# Designing a minibinder against 2-amino-4-hydroxy-6-hydroxymethyldihydropteridine pyrophosphokinase

Target sequence: MTTVLLSLGSNVQPRRYLHAAVAALRERFGALQVSPAYRTAAVGFDGPAFLNNAVAIETDLPLQELDDWLHALEDAHGRDRSGPRFSDRTLDIDVVFYGDLVVEGPGHLRIPRPELKHAFVLKPLADIAPDFIDPVSGLDLATLWRAHAQFGEAFEVVDLD

Starting binder sequence: SIEEAKRRLKEEFGRTAARFGPESEPAVVVFVKWLLLQQLGPEAAAKFDRIMTDPALYRRNAEFLRAILRAGRRRLRRLLRR

In silico complex, binder last:
């Protein structure tokens, strides 16, 4: 069993799509820890605000198989034509941590994810896994969050229900 | 740039370690700034520096500082063992 920390985001009907993603993850992996969802501004473009949250799972799936399963889940929600245009992000799921694994170099699987530096990734993870150790720095997530420039700022919580 | 900031902190660590010892508190402080720069970016490193240098902020953040410096010292010892 490996502890895996996931970051989820959506800016298209985000309560609906994040709720659906959490339900799918629970069905596949059983008991999980689910963070609050936070409303955040779109980064790098003018667009709808995102909702972001985090999920912690325990799994025996190898990283590549887990990544394949998560991509299939994203694809299933990206094909839902009841939503806005295809250029929007109906559901993004990233593997931020996979146990103490460090994967560097080329390719789409960088672990830990560099997006960890953003509050919309780090804060939800620290909510549910404060004692988890970042294998790169050796610091736990609560300490990393406390050191973050946005620690102490108010974040808008949105109920997924 | 972040690369220039990393290089400057490495140089500062070398000078500080030479002057006070590689596991001295001043050297550990520089090393923690480097860790924060790497993982969270320059704003977090600057925040840490401000907390370390302002007496009121230092006192208000004593528990945090003890925790991060202890973890940083542990990480640094592991690297220096080699």

All structures here are computed rather than measured, so read every effect on binding as a prediction.

## Step 1: I68Y

In the binder's fourth helix, I68 rests against target L139 and T143. What happens when it becomes tyrosine?

Predicted binding is much weaker, and the starting design remains the running best. The variant cannot be placed on the target with confidence. A likely reason is that the long phenol side chain overfills a spot suited to compact, nonpolar isoleucine.

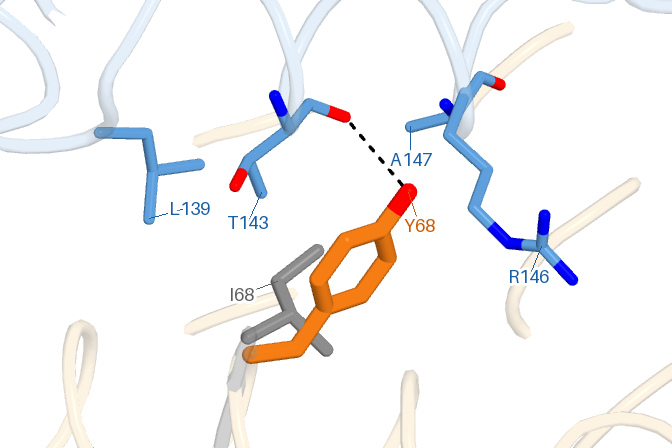
I68Y beside target L139, T143, R146 and A147, with the old side chain gray, the new one orange and target residues blue. These views use one predicted model apiece and draw its polar contacts as dashes; the text goes by what most predictions agree on, which may be fewer bonds.

## Step 2: L40D

L40, in binder helix 2, nestles among target L144, A147 and H148. How does aspartate fare in its place?

The replacement is predicted to be severely damaging and is dropped. No reliable bound arrangement emerges. Aspartate probably gives up hydrophobic contact while putting a charge where it is costly to shield from water.

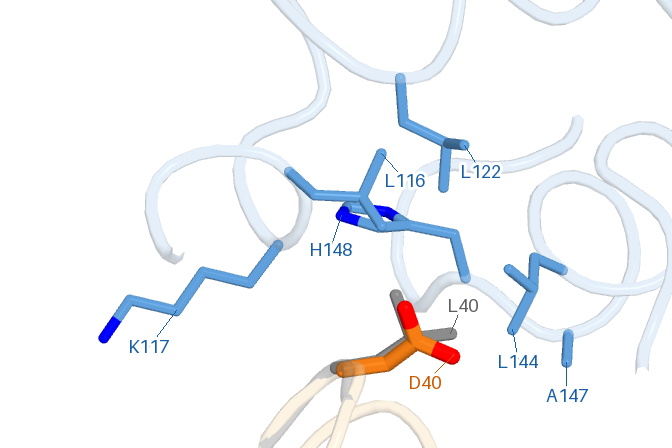
L40D overlaid on the earlier pose, near target L144, A147 and H148.

## Step 3: N61Y

N61, in binder helix 4, forms a hydrogen bond with target R146. What does tyrosine do here?

Computed binding goes down, so asparagine stays. Y61 only grazes R146, which suggests that the ring offers little in return for the lost hydrogen bond.

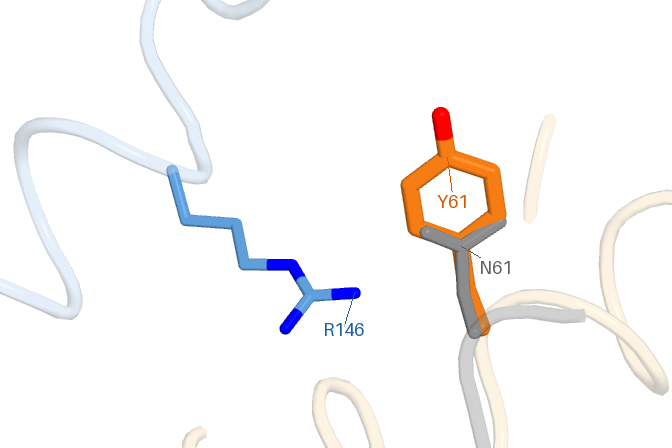
N61Y beside target R146.

## Step 4: F64D

The ring of F64, in binder helix 4, lies against target R146 and A147. What follows from exchanging it for aspartate?

Predicted binding is essentially unchanged, and the running best keeps F64. D64 forms a salt bridge with R146 and contacts both that residue and target F151. Elsewhere, binder L35, K47 and A67 gain contacts with target L139, A149 and R146, respectively. However, binder K47 and N61 lose their hydrogen bonds to R146, and K47 no longer leans on A147. The gains and losses may roughly cancel.

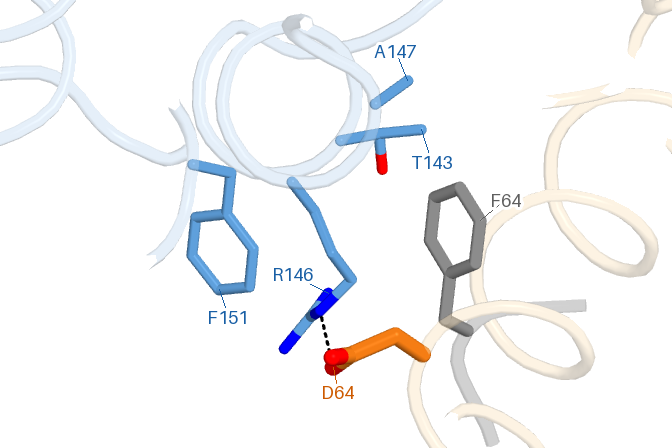
F64D with target T143, R146, A147 and F151.

## Step 5: W34Y

W34, in binder helix 2, has no consistent contact with the target. Does changing it to tyrosine matter?

The modelled interface improves, and W34Y joins the running best. Y34 makes no consistent contact either, and the only new feature is that binder K47 lies near the similarly charged target R146. These contacts do not explain the gain, though a smaller ring might help the binder's own helices settle.

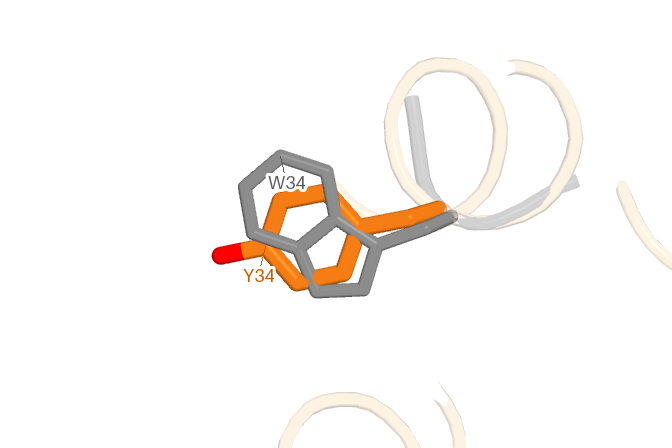
W34Y, with no target residue close enough to be drawn.

## Step 6: L40F

Binder L40 sits against target L144, A147 and H148. What is the effect of phenylalanine, which is also hydrophobic but larger?

Computed binding goes down sharply, and leucine is retained. The variant has no dependable placement on the target. Taken with L40D, this suggests that the site selects for leucine's size and shape as well as its nonpolar character.

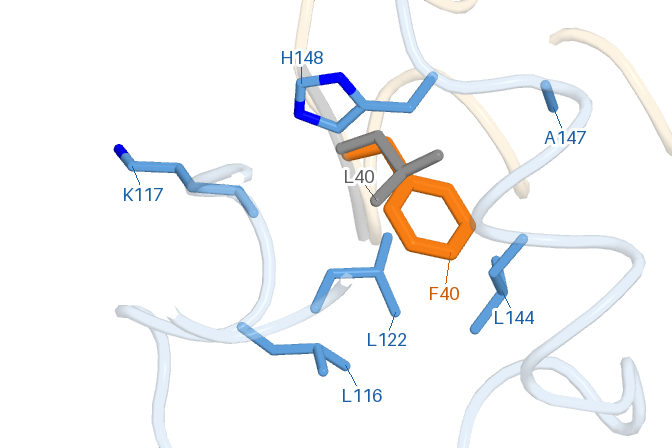
L40F superimposed on the earlier pose, near target L144, A147 and H148.

## Step 7: A44L

A44, in binder helix 3, just brushes target A147. How does the longer reach of leucine affect the design?

Predicted binding is greatly reduced, leaving the running best as it is. The complex can no longer be modelled with confidence. Alanine's light contact may mark a narrow gap between the proteins, with room for little more than a methyl group.

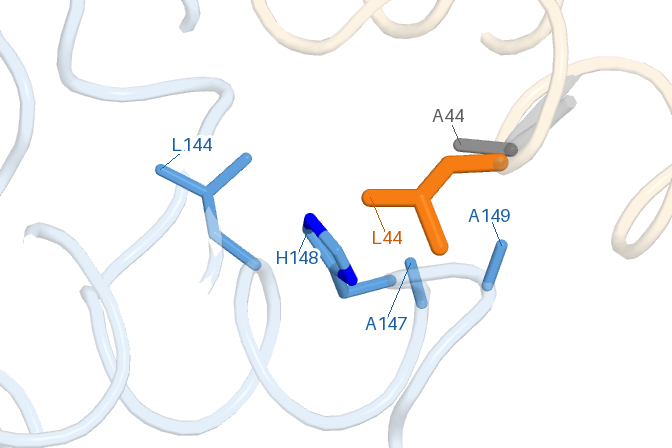
A44L laid onto the earlier pose, with target L144, A147, H148 and A149.

## Step 8: A44F

What if binder A44, with its faint contact to target A147, takes the flat ring of phenylalanine instead?

This replacement is also predicted to be highly damaging and is set aside. Again there is no convincing bound arrangement. A flat ring presumably crowds the target much as branched leucine does.

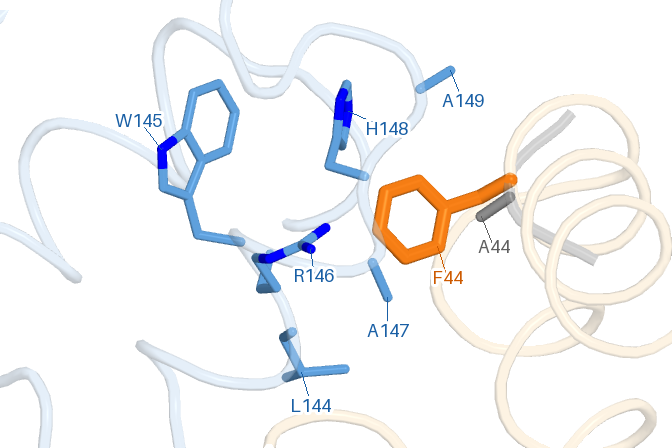
A44F overlaid on the earlier pose, with target L144 through A149.

## Step 9: K47W

K47, in binder helix 3, donates hydrogen bonds to the backbone of target R146 and H148 and leans on A147, while lying near the positive charge of R146. How does uncharged tryptophan compare?

The modelled interface deteriorates markedly, so lysine stays. W47 still contacts A147, and binder E43 now meets target A149, but both backbone hydrogen bonds disappear. Those bonds appear to be worth much more than any relief from charge repulsion.

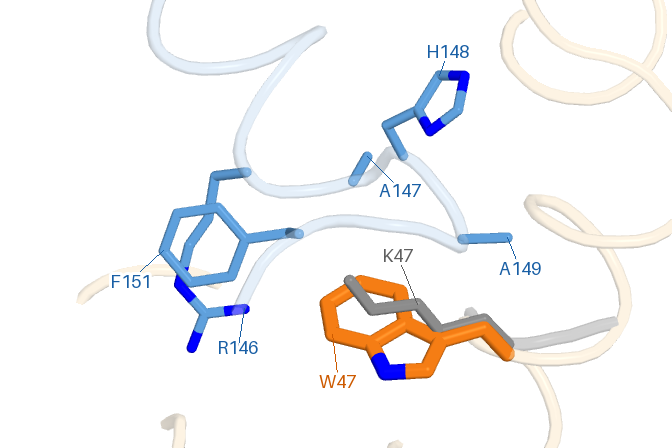
K47W with target R146, A147, H148, A149 and F151.

## Step 10: A67E

A67, in binder helix 4, makes no lasting contact with the target. What comes of placing glutamate there?

The replacement is predicted to be advantageous, and the running best now carries both W34Y and A67E. E67 has no steady target partner either, so direct contacts cannot account for the result. Longer-range attraction to target R146, or to arginines on the binder's own helix, is one possibility.

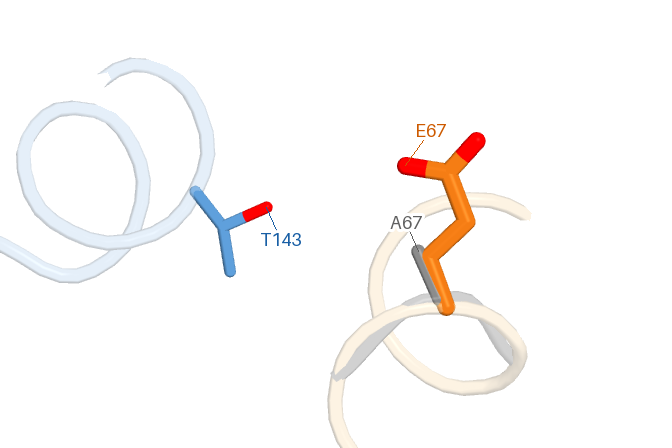
A67E near target T143.

## Step 11: R75E

R75, in binder helix 4, forms a hydrogen bond with the backbone of target V136 and rests on S137. What does reversing its charge with glutamate do?

Predicted binding is far weaker, and arginine is kept. E75 still touches S137 but loses the hydrogen bond. The likely cause is that arginine can donate a hydrogen to a backbone carbonyl, whereas charged glutamate cannot.

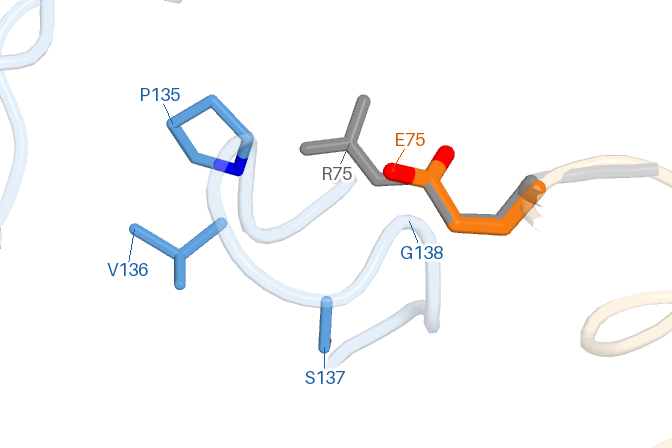
R75E beside target P135, V136, S137 and G138.

## Step 12: Q38Y

Q38, in binder helix 2, makes only glancing contact with target V136. Does tyrosine make a difference?

The replacement is predicted to be tolerated, with no clear gain, and is not carried forward. Y38 lies more fully against V136, but extra contact with this loop residue seems to add little.

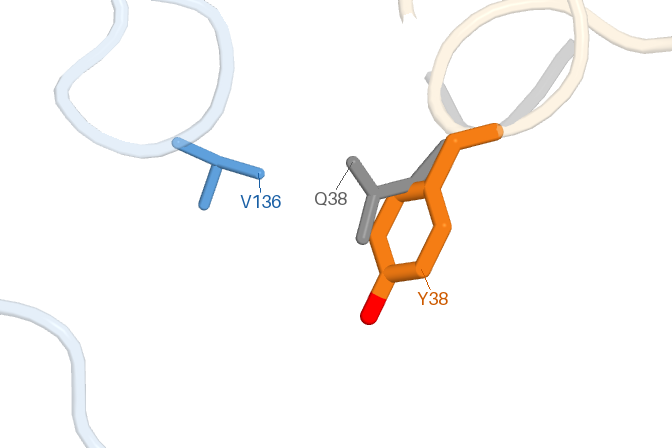
Q38Y beside target V136.

## Step 13: A44Y

In the running best, binder A44 now lightly touches target A147, H148 and A149. How does tyrosine, a ring with a polar tip, fare there?

Computed binding goes down steeply, and alanine remains. The variant finds no trustworthy position on the target. Leucine, phenylalanine and tyrosine all give this result, pointing to bulk as the probable shared problem.

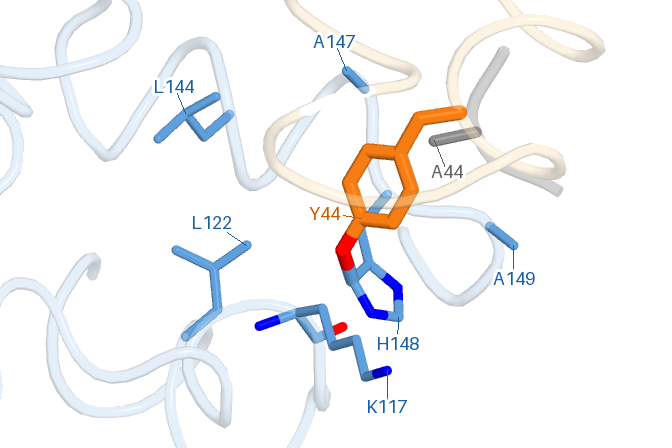
A44Y superimposed on the earlier pose, near target L144, A147, H148 and A149.

## Step 14: Q38M

Binder Q38 scarcely reaches target V136. What happens with flexible, nonpolar methionine?

Predicted binding is about the same, so the running best keeps glutamine. M38 settles against V136, while binder E67 comes near the similarly charged target D140. As with tyrosine, closer contact with V136 apparently brings little net benefit.

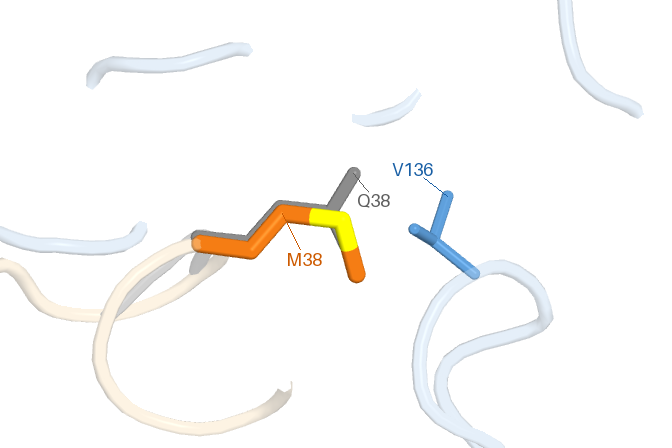
Q38M beside target V136.

## Step 15: K47Q

Binder K47 makes hydrogen bonds to the backbone of target R146 and H148 and lies across A147. What is the effect of glutamine, a neutral hydrogen bond donor?

Predicted binding is strongly reduced, and the replacement is discarded. Q47 bonds to the backbone of A147 and H148, but loses the bond to R146 and the packing against A147. Together with K47W, this suggests that the site favors lysine's long, slender chain and charged tip, which suit the carbonyls at the end of a target helix.

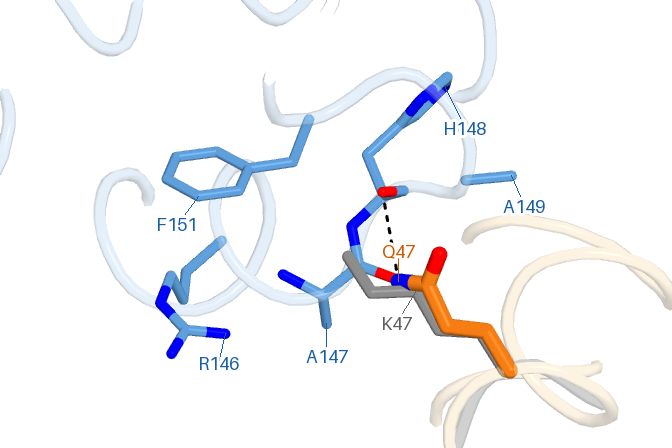
K47Q with target R146, A147, H148, A149 and F151.

## Step 16: L35V

L35, in binder helix 2, contacts target S137. What does shortening it to valine do?

Predicted binding is effectively unchanged, and leucine stays in the running best. V35 still reaches S137, and binder R75 gains a contact with target G138. The smaller side chain seems sufficient for this part of the loop.

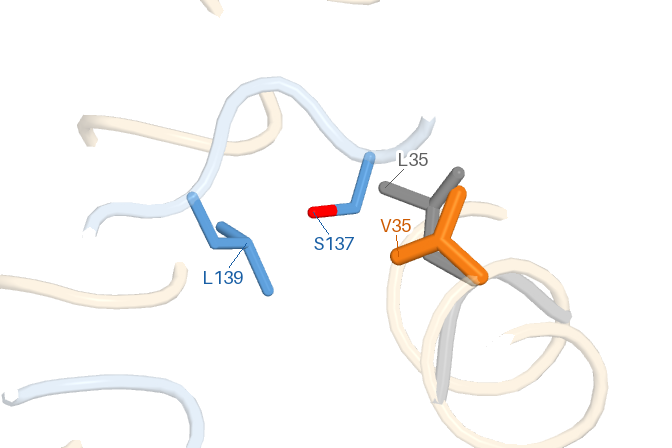
L35V with target S137 and L139.

## The resulting design

The overall best design carries W34Y and A67E, and its predicted binding is much stronger than that of the starting design.

Final binder sequence: SIEEAKRRLKEEFGRTAARFGPESEPAVVVFVKYLLLQQLGPEAAAKFDRIMTDPALYRRNAEFLREILRAGRRRLRRLLRR

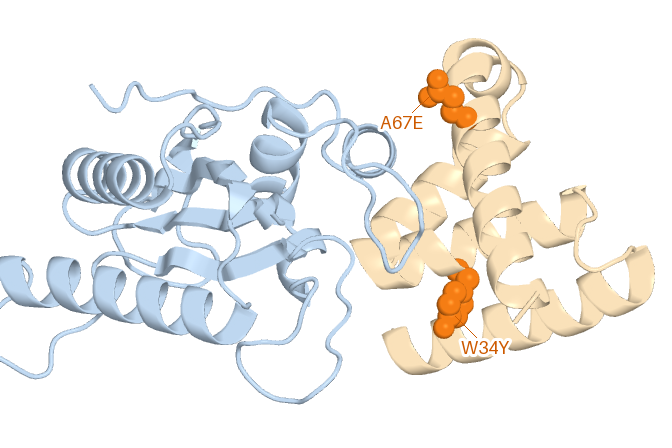
The whole final complex, with the target pale blue, the binder pale orange and the W34Y and A67E side chains as orange spheres.

## What this target wants from a binder

The predictions favor closely fitted nonpolar side chains along the target stretch from L139 to H148. Binder L40 meets L144, A147 and H148, while binder I68 meets L139 and T143. Binder L36 and F64 add contact with target A147. Aspartate or phenylalanine at position 40 and tyrosine at 68 are best avoided, and position 44 should stay small, since every bulkier residue tried there is predicted to be very damaging.

They also favor long, positively charged donors that reach the target's backbone: binder K47 for R146 and H148, and binder R75 for V136. Neutral replacements at 47 and charge reversal at 75 sharply reduce computed binding. Binder Q39 adds a hydrogen bond to target D134, though its importance is untested, and asparagine is preferred to tyrosine at binder position 61.

There is more freedom at binder positions 35, 38 and 64, where the replacements tried leave predicted binding about level. Away from the direct contacts, the predictions favor tyrosine at 34 and glutamate at 67, each of which helps without a steady partner on the target.